Interviewer: How does a nanobody grip a site where exposed strand backbone, greasy side chains and positive charges lie side by side? That is the problem posed by UPF0102 protein CAY53_06025 from Desulfobulbus oralis.

The target sequence is: MKKPDSRAAGRAGEAAAVRYLQAKGYKILARNFYRAFAEVDIIAQDRDTLVFVEVKARSSARYGSPAEAVTAAKRLRLSKIALEYMMQAGLEQCPARFDVIAVQLDHEGHAMHLEQIENAFETAI

The starting nanobody is: QVQLVESGGGLVQAGGSLRLSCAASGFSISLFIMYWYRQAPGKEREWVAAINGGDGETEYADSVKGRFTISRDNAKNTVYLQMNSLKPEDTAVYYCYVTILRDYWGQGTQVTVSA

Co-folded model of the target and the binder:
Amino acid sequence: MKKPDSRAAGRAGEAAAVRYLQAKGYKILARNFYRAFAEVDIIAQDRDTLVFVEVKARSSARYGSPAEAVTAAKRLRLSKIALEYMMQAGLEQCPARFDVIAVQLDHEGHAMHLEQIENAFETAI
Amino acid sequence: QVQLVESGGGLVQAGGSLRLSCAASGFSISLFIMYWYRQAPGKEREWVAAINGGDGETEYADSVKGRFTISRDNAKNTVYLQMNSLKPEDTAVYYCYVTILRDYWGQGTQVTVSA
């Protein structure tokens, strides 16, 4: 039996984000692509564009602060990990963008509200 | 070129077991989510199981939970489906699947479960 904690909420938010993207016709290529310096929650495809997605999940009425999540240093790290994925996967020439999905969860971990913010920040890739 | 080749299908009695293999080439399974689907005669293709090639996390359709196990061997670039406690309703062609800008399907391997 899992304890309720921030990881449980994060997993529920990520699962909801995946279902949301699939319902919009996105294909999911990978999840939780990890390196020591960064992690990408979801790597998806919107038609011919690779979409690197950060999921922000909360069990309250408020989402996190987007401005603090996209500092210059964080944008650089996310750009680096995305490029590493694209090079390793042989997708270097594929158009790419970064999105944020904000998820508000109910007590049972069901998504009450999702908002997708396309091109949430500019990147060097 | 991306290719997926399934093997290991066959005829088995109800309650029996089979292990399917999907040999992948042209990409590293460690970078993608890999899937098993199946299609019974006269029915639409349905999802069975998924594995995150990177961290090994798995998901299963409700109809196979507790009976089927998806796994992978990244060194062999191969995904497996261990099918236990097989039932006649598991009779289908089983397909390996990945999406990399486009959908890639294997040729399928027939599983037939006799009463």
């Amino acid at each position: 039996m899992k304890k309720p904690d921030s990881r449980a909420a994060g997993r529920a938010g990520e699962a909801a984000a995946v279902r949301y993207l699939q319902a919009k016709g996105y294909k999911i290529l990978a999840r939780n692509f990890y390196r020591a310096f960064a992690e990408v929650d979801i790597i998806a495809q919107d038609r011919d564009t690779l979409v690197f997605v950060e999921v922000k999940a909360r069990s309250s009425a408020r989402y996190g602060s987007p401005a603090e999540a996209v500092t210059a240093a964080k944008r650089l790290r996310l750009s680096k990990i995305a490029l590493e994925y694209m090079m390793q996967a042989g997708l270097e020439q594929c158009p790419a963008r970064f999105d944020v999905i904000a998820v508000q969860l109910d007590h049972e971990g069901h998504a009450m509200h999702l908002e997708q913010i396309e091109n949430a920040f500019e990147t060097a890739i | 070129q991306v290719q997926l080749v399934e093997s290991g299908g066959g005829l088995v009695q109800a309650g029996g077991s089979l292990r399917l293999s999907c040999a992948a080439s042209g990409f590293s399974i460690s970078l993608f989510i890999m899937y098993w689907y199946r299609q019974a005669p006269g029915k639409e293709r349905e999802w069975v199981a998924a594995i995150n090639g990177g961290d090994g996390e798995t998901e299963y359709a409700d109809s196979v939970k507790g009976r089927f196990t998806i796994s992978r061997d990244n060194a062999k670039n191969t995904v497996y489906l261990q099918m236990n406690s097989l039932k006649p309703e598991d009779t289908a062609v089983y397909y390996c699947y990945v999406t990399i800008l486009r959908d890639y399907w294997g040729q399928g391997t027939q599983v037939t479960v006799s009463a």

Designer: Every structure here is predicted, and every verdict on binding is computed from those structures rather than measured. Numbering runs sequentially along each chain, with no antibody scheme.

In the binder's CDR1 loop, L31 lies against target helix residues Y85, Q88 and A89, and F32 meets target L29 and A89. Binder I33 forms a backbone-to-backbone hydrogen bond with target L29, in a strand. In CDR2, N52 and E59 engage target R31. In CDR3, T99 and D103 meet target K27, while L101 reaches target Q45 and L91.

Interviewer: Is the T99V mutant predicted to bind more strongly or more weakly than the start?

Designer: Neither, it is about on par, so the start remains the best design so far. Valine swaps threonine's hydroxyl for a methyl and still rests against target K27, which suggests the hydroxyl adds little.

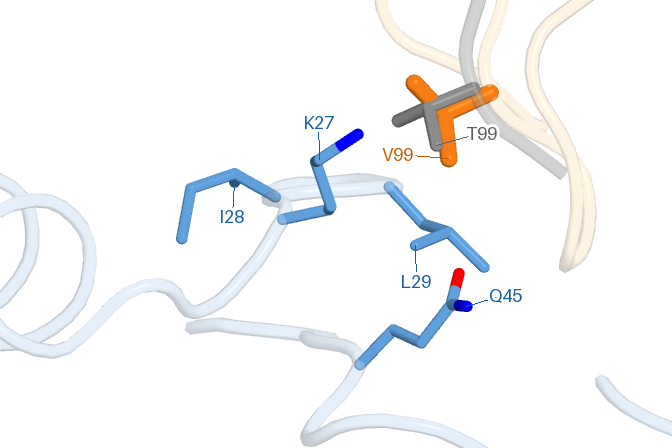
Binder edit T99V near target K27, I28, L29 and Q45, with the old side chain gray, the new one orange and target residues blue. Only one of the repeated predictions is pictured each time, with dashes for its possible hydrogen bonds; some don't hold up in repeat predictions, and the text doesn't count them.

Interviewer: Is L31G expected to increase affinity?

Designer: No, a large decrease is expected. Leucine covers target Y85, Q88 and A89, and its backbone hydrogen-bonds to Y85. With glycine, the binder cannot be placed reliably. Losing the side chain probably removes buried surface and loosens CDR1.

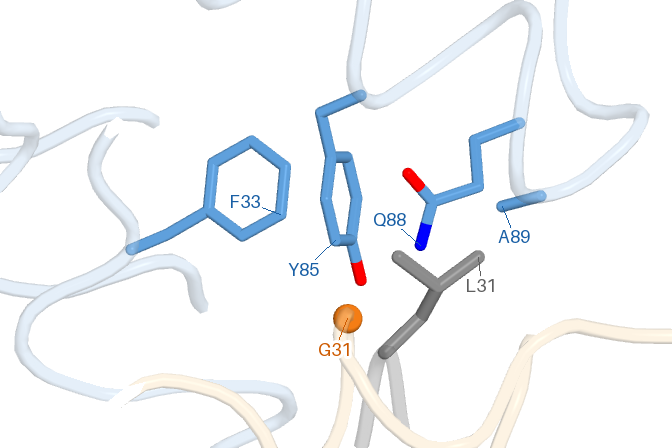
Binder edit L31G beside target F33, Y85, Q88 and A89.

Interviewer: Where does D103Y stand against the best design so far in predicted binding?

Designer: Far behind. Aspartate forms a salt bridge with target K27, which a bulky, neutral tyrosine cannot do. That loss is a plausible cause, though the mutant yields no trustworthy complex to inspect.

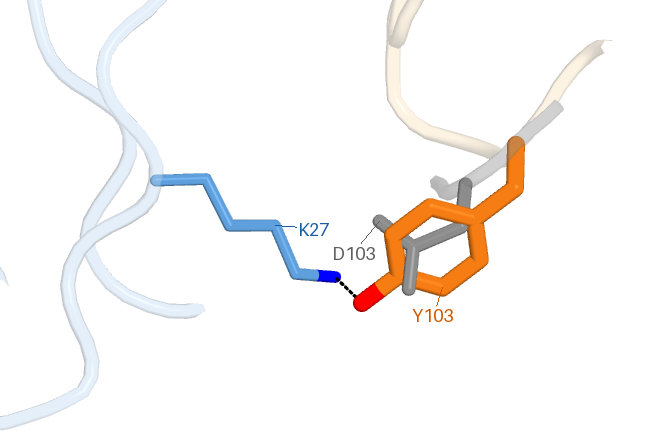
Binder edit D103Y beside target K27.

Interviewer: If we swap in R102E, does the modelled binder hold on any differently?

Designer: Not really. This CDR3 arginine only grazes target Q45, and glutamate makes no lasting contact. Even a charge reversal seems to matter little at the rim of the interface.

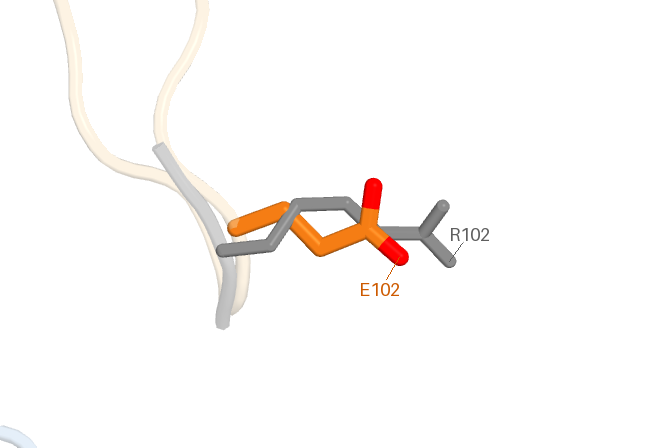
Binder edit R102E, with no target residue near enough to draw.

Interviewer: Evaluate Y97Q: better, worse or equivalent?

Designer: Equivalent, by prediction. The tyrosine, at the base of CDR3, just brushes target K27, and glutamine finds no steady partner. The ring apparently contributes little.

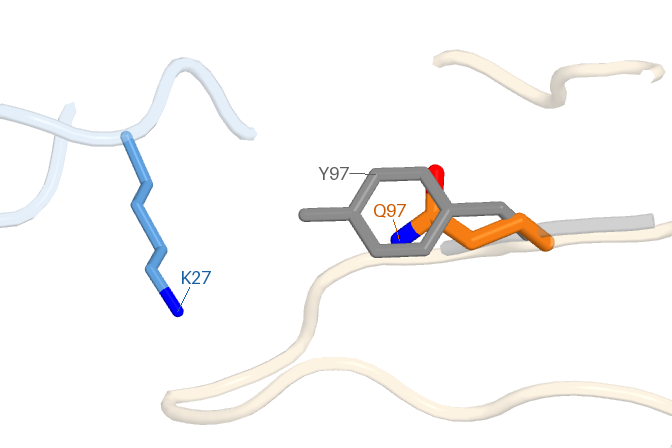
Binder edit Y97Q near target K27.

Interviewer: Is the L101N mutant a stronger or weaker binder in the model?

Designer: Weaker. Leucine leans on target L91 and hydrogen-bonds through its backbone to target Q45. Asparagine hardly reaches either, and a new contact between binder T99 and target L29 does not compensate. A polar amide is probably a poor partner for the target's leucine.

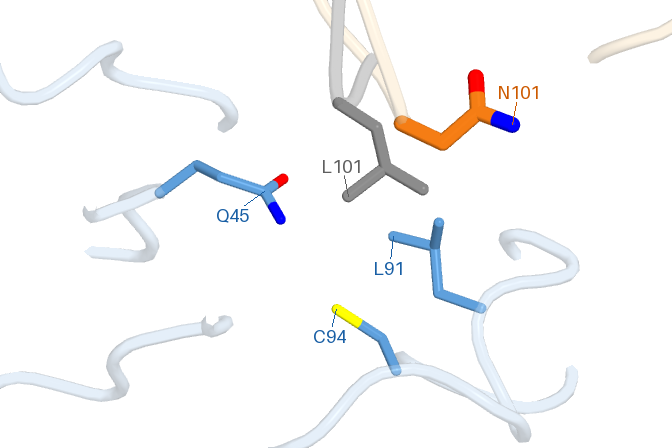
Binder edit L101N among target Q45, L91 and C94.

Interviewer: Is L101G expected to raise affinity?

Designer: No, a decrease is expected. Glycine keeps the backbone hydrogen bond to target Q45 but loses the contact with target L91. Together with the asparagine result, this suggests the nonpolar side chain matters in its own right.

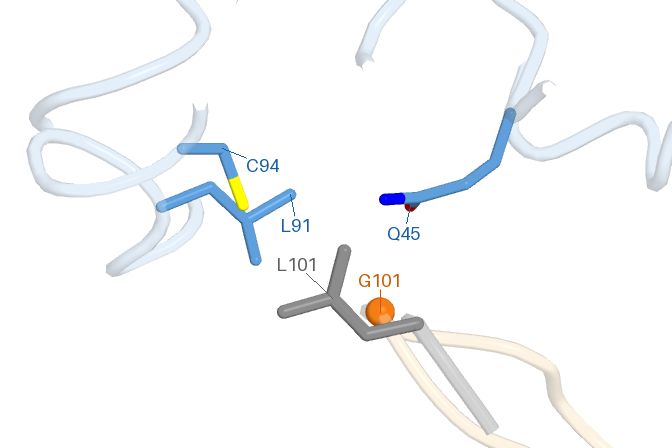
Binder edit L101G among target Q45, L91 and C94.

Interviewer: Where do the predictions place I33V?

Designer: Behind the best design so far. Valine retains the backbone bond to target L29 and the contact with target A30 but, being a carbon shorter, no longer meets target R31. Reach along this strand appears to count.

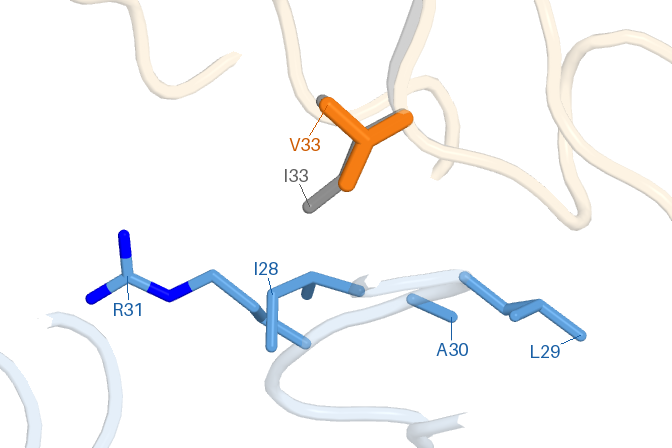
Binder edit I33V against target I28, L29, A30 and R31.

Interviewer: With L31K swapped in, does the predicted hold change?

Designer: Yes, it weakens sharply. Leucine's fit against the target helix gives way to an uncertain docking. Lysine has a long hydrocarbon stem, but its charged tip is probably costly to bury beside target Y85 and A89.

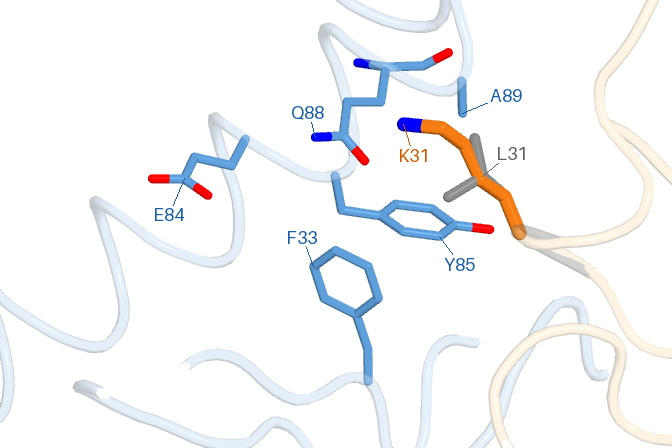
The L31K mutant laid onto the earlier design's pose, near target F33, E84, Y85, Q88 and A89.

Interviewer: How does L31W rate: better, worse or equivalent?

Designer: Far worse in predicted binding, again with no dependable pose. Tryptophan is hydrophobic but may be too large for leucine's place on the target helix. Taken with glycine and lysine, it suggests that both size and chemistry matter here.

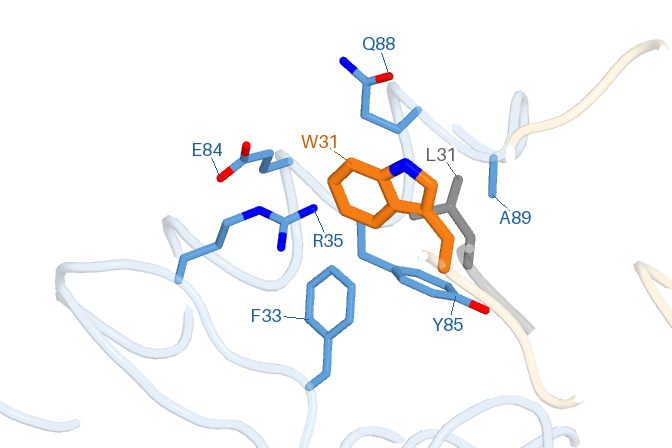
Binder edit L31W near target F33, R35, Y85, Q88 and A89.

Interviewer: Does F32V give a stronger or weaker predicted binder?

Designer: Much weaker. Phenylalanine spans target L29 on the strand and A89 on the helix, whereas valine only skims target L29 and Y85. It seems too short to fill the space between them.

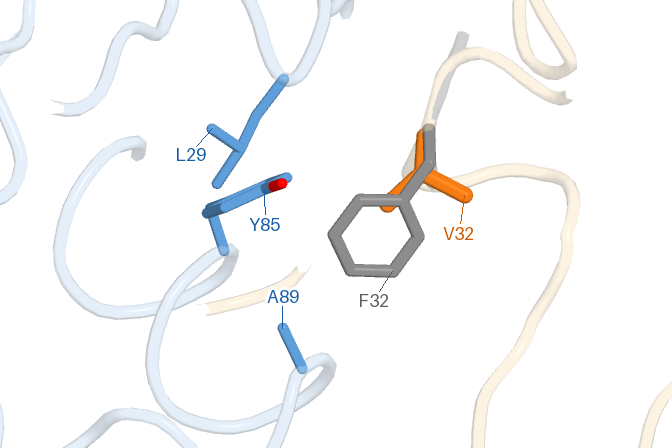
Binder edit F32V beside target L29, Y85 and A89.

Interviewer: Should we expect F32I to increase affinity?

Designer: No, a large decrease is expected. Isoleucine meets target L29 but misses A89. New contacts elsewhere, binder N52 against target R31 and a hydrogen bond from binder D55 to target N32, do not rescue it. Neither branched replacement seems to match the ring's reach.

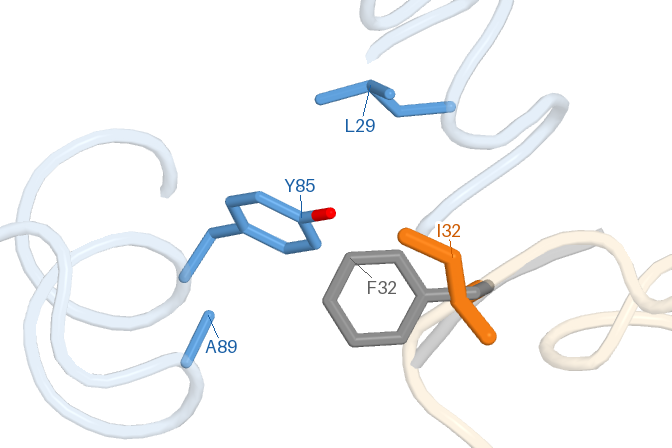
Binder edit F32I beside target L29, Y85 and A89.

Interviewer: Where does I33L stand relative to the best design so far, which is still the start?

Designer: Ahead in predicted binding, so I33L is carried forward. Leucine keeps the backbone bond to target L29 and the contacts with A30 and R31, and also nestles against target I28 and L29. Moving the branch one carbon outward probably fits the same atoms more closely to the strand.

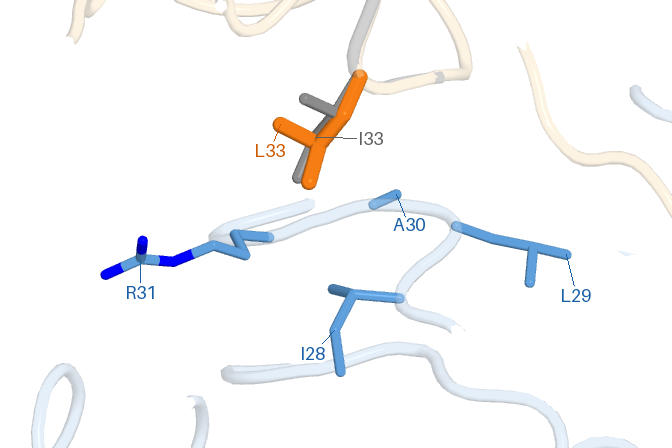
Binder edit I33L against target I28, L29, A30 and R31.

Interviewer: If we add G54P, does the modelled binder hold on differently?

Designer: Yes, it holds on better, and G54P joins I33L. This CDR2 glycine has no steady contact, while proline sits against target A30 and F33. Binder N52 also settles against target R31 and binder D55 hydrogen-bonds to target N32, though binder T99 leaves target K27. Proline may both supply nonpolar surface and stiffen the loop in a useful shape.

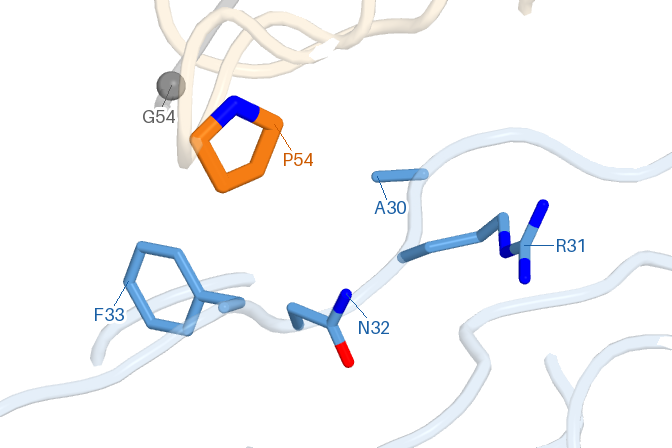
Binder edit G54P near target A30, R31, N32 and F33.

Interviewer: Evaluate E59Y on that background: better, worse or equivalent?

Designer: Equivalent in the prediction, so glutamate stays. Its salt bridge with target R31 is replaced by tyrosine lying against the same arginine. Aromatic rings pair well with arginine, so one interaction may offset the loss of the other.

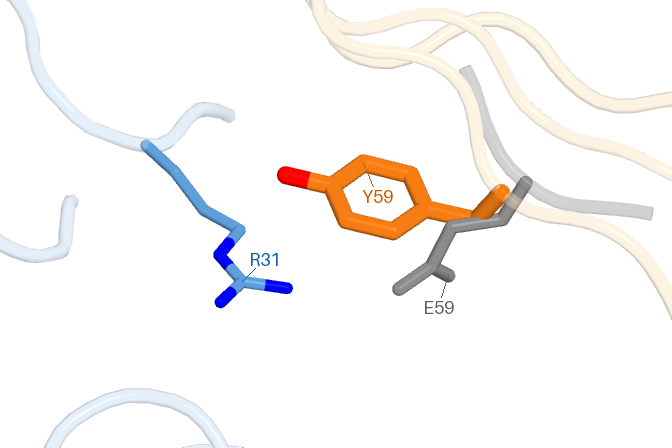
Binder edit E59Y beside target R31.

Interviewer: Is P54N predicted to be stronger or weaker than the best design so far?

Designer: Much weaker. Asparagine hydrogen-bonds to the backbone of target N32 and touches target F33 and Y34, but gives up proline's contact with A30. Binder T99 regains target K27, yet binder F32 loses target A89, binder N52 no longer rests against target R31, and binder D55 loses its bond to target N32. The local gains seem to come at the cost of the wider fit.

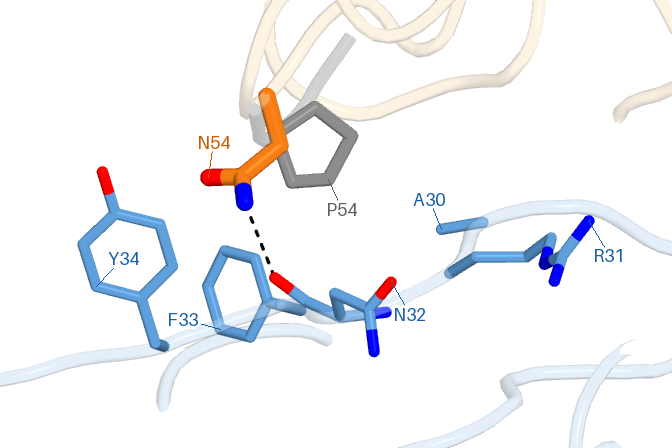
Binder edit P54N near target A30, N32, F33 and Y34.

Interviewer: Is D55E expected to improve affinity?

Designer: No, a decrease is expected. Aspartate hydrogen-bonds to target N32, while glutamate lies against target Y34 instead. The charge is unchanged, so the extra carbon probably carries the carboxylate past its partner.

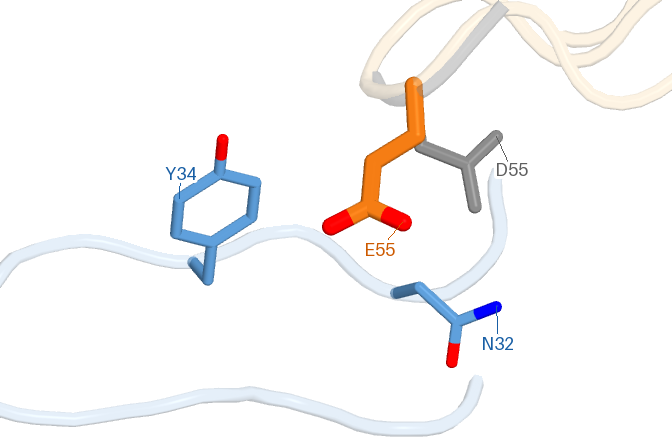
Binder edit D55E beside target N32 and Y34.

Interviewer: Where does N52D stand in computed binding?

Designer: Far behind the best design so far. Like asparagine, aspartate touches target R31 and hydrogen-bonds to its backbone. It adds a salt bridge to that arginine and a contact with target A30, and binder F32 gains target L91. The one visible loss is the bond from binder D55 to target N32, so the contacts do not readily explain so large a drop. Stripping water from the new charge may be a hidden cost.

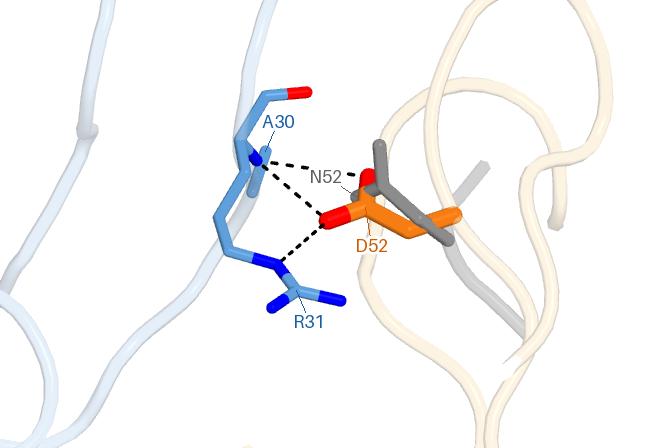
Binder edit N52D beside target A30 and R31.

Interviewer: Which design is best overall?

Designer: The I33L/G54P mutant, which has a confidently modelled interface and is predicted to bind far better than the start.

Its sequence is: QVQLVESGGGLVQAGGSLRLSCAASGFSISLFLMYWYRQAPGKEREWVAAINGPDGETEYADSVKGRFTISRDNAKNTVYLQMNSLKPEDTAVYYCYVTILRDYWGQGTQVTVSA

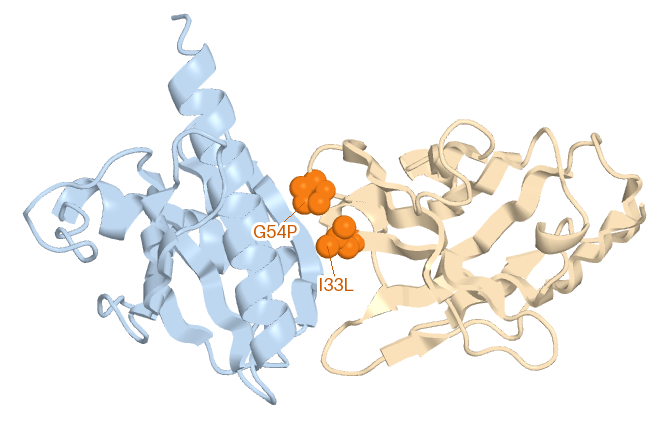
The whole final complex, with the target pale blue, the binder pale orange and the I33L/G54P side chains as orange spheres.

Interviewer: What does this target want from a binder?

Designer: The predictions favor closely fitted nonpolar side chains. In CDR1, that means L31 on the target helix, the F32 ring spanning target L29 and A89, and L33 along the strand, with its backbone bonded to target L29. Binder P54 covers target A30 and F33, and binder L101 covers target L91.

Among polar residues, they favor a neutral N52 at the backbone of target R31, a short D55 for target N32, and an acidic D103 facing target K27. Binder positions 59, 97, 99 and 102 each tolerate the one replacement tried.

They argue against shrinking the nonpolar anchors, putting lysine or tryptophan at binder position 31, or putting asparagine at 54 or 101. They also caution against trusting a new hydrogen bond or salt bridge on sight, since here each can accompany much weaker predicted binding.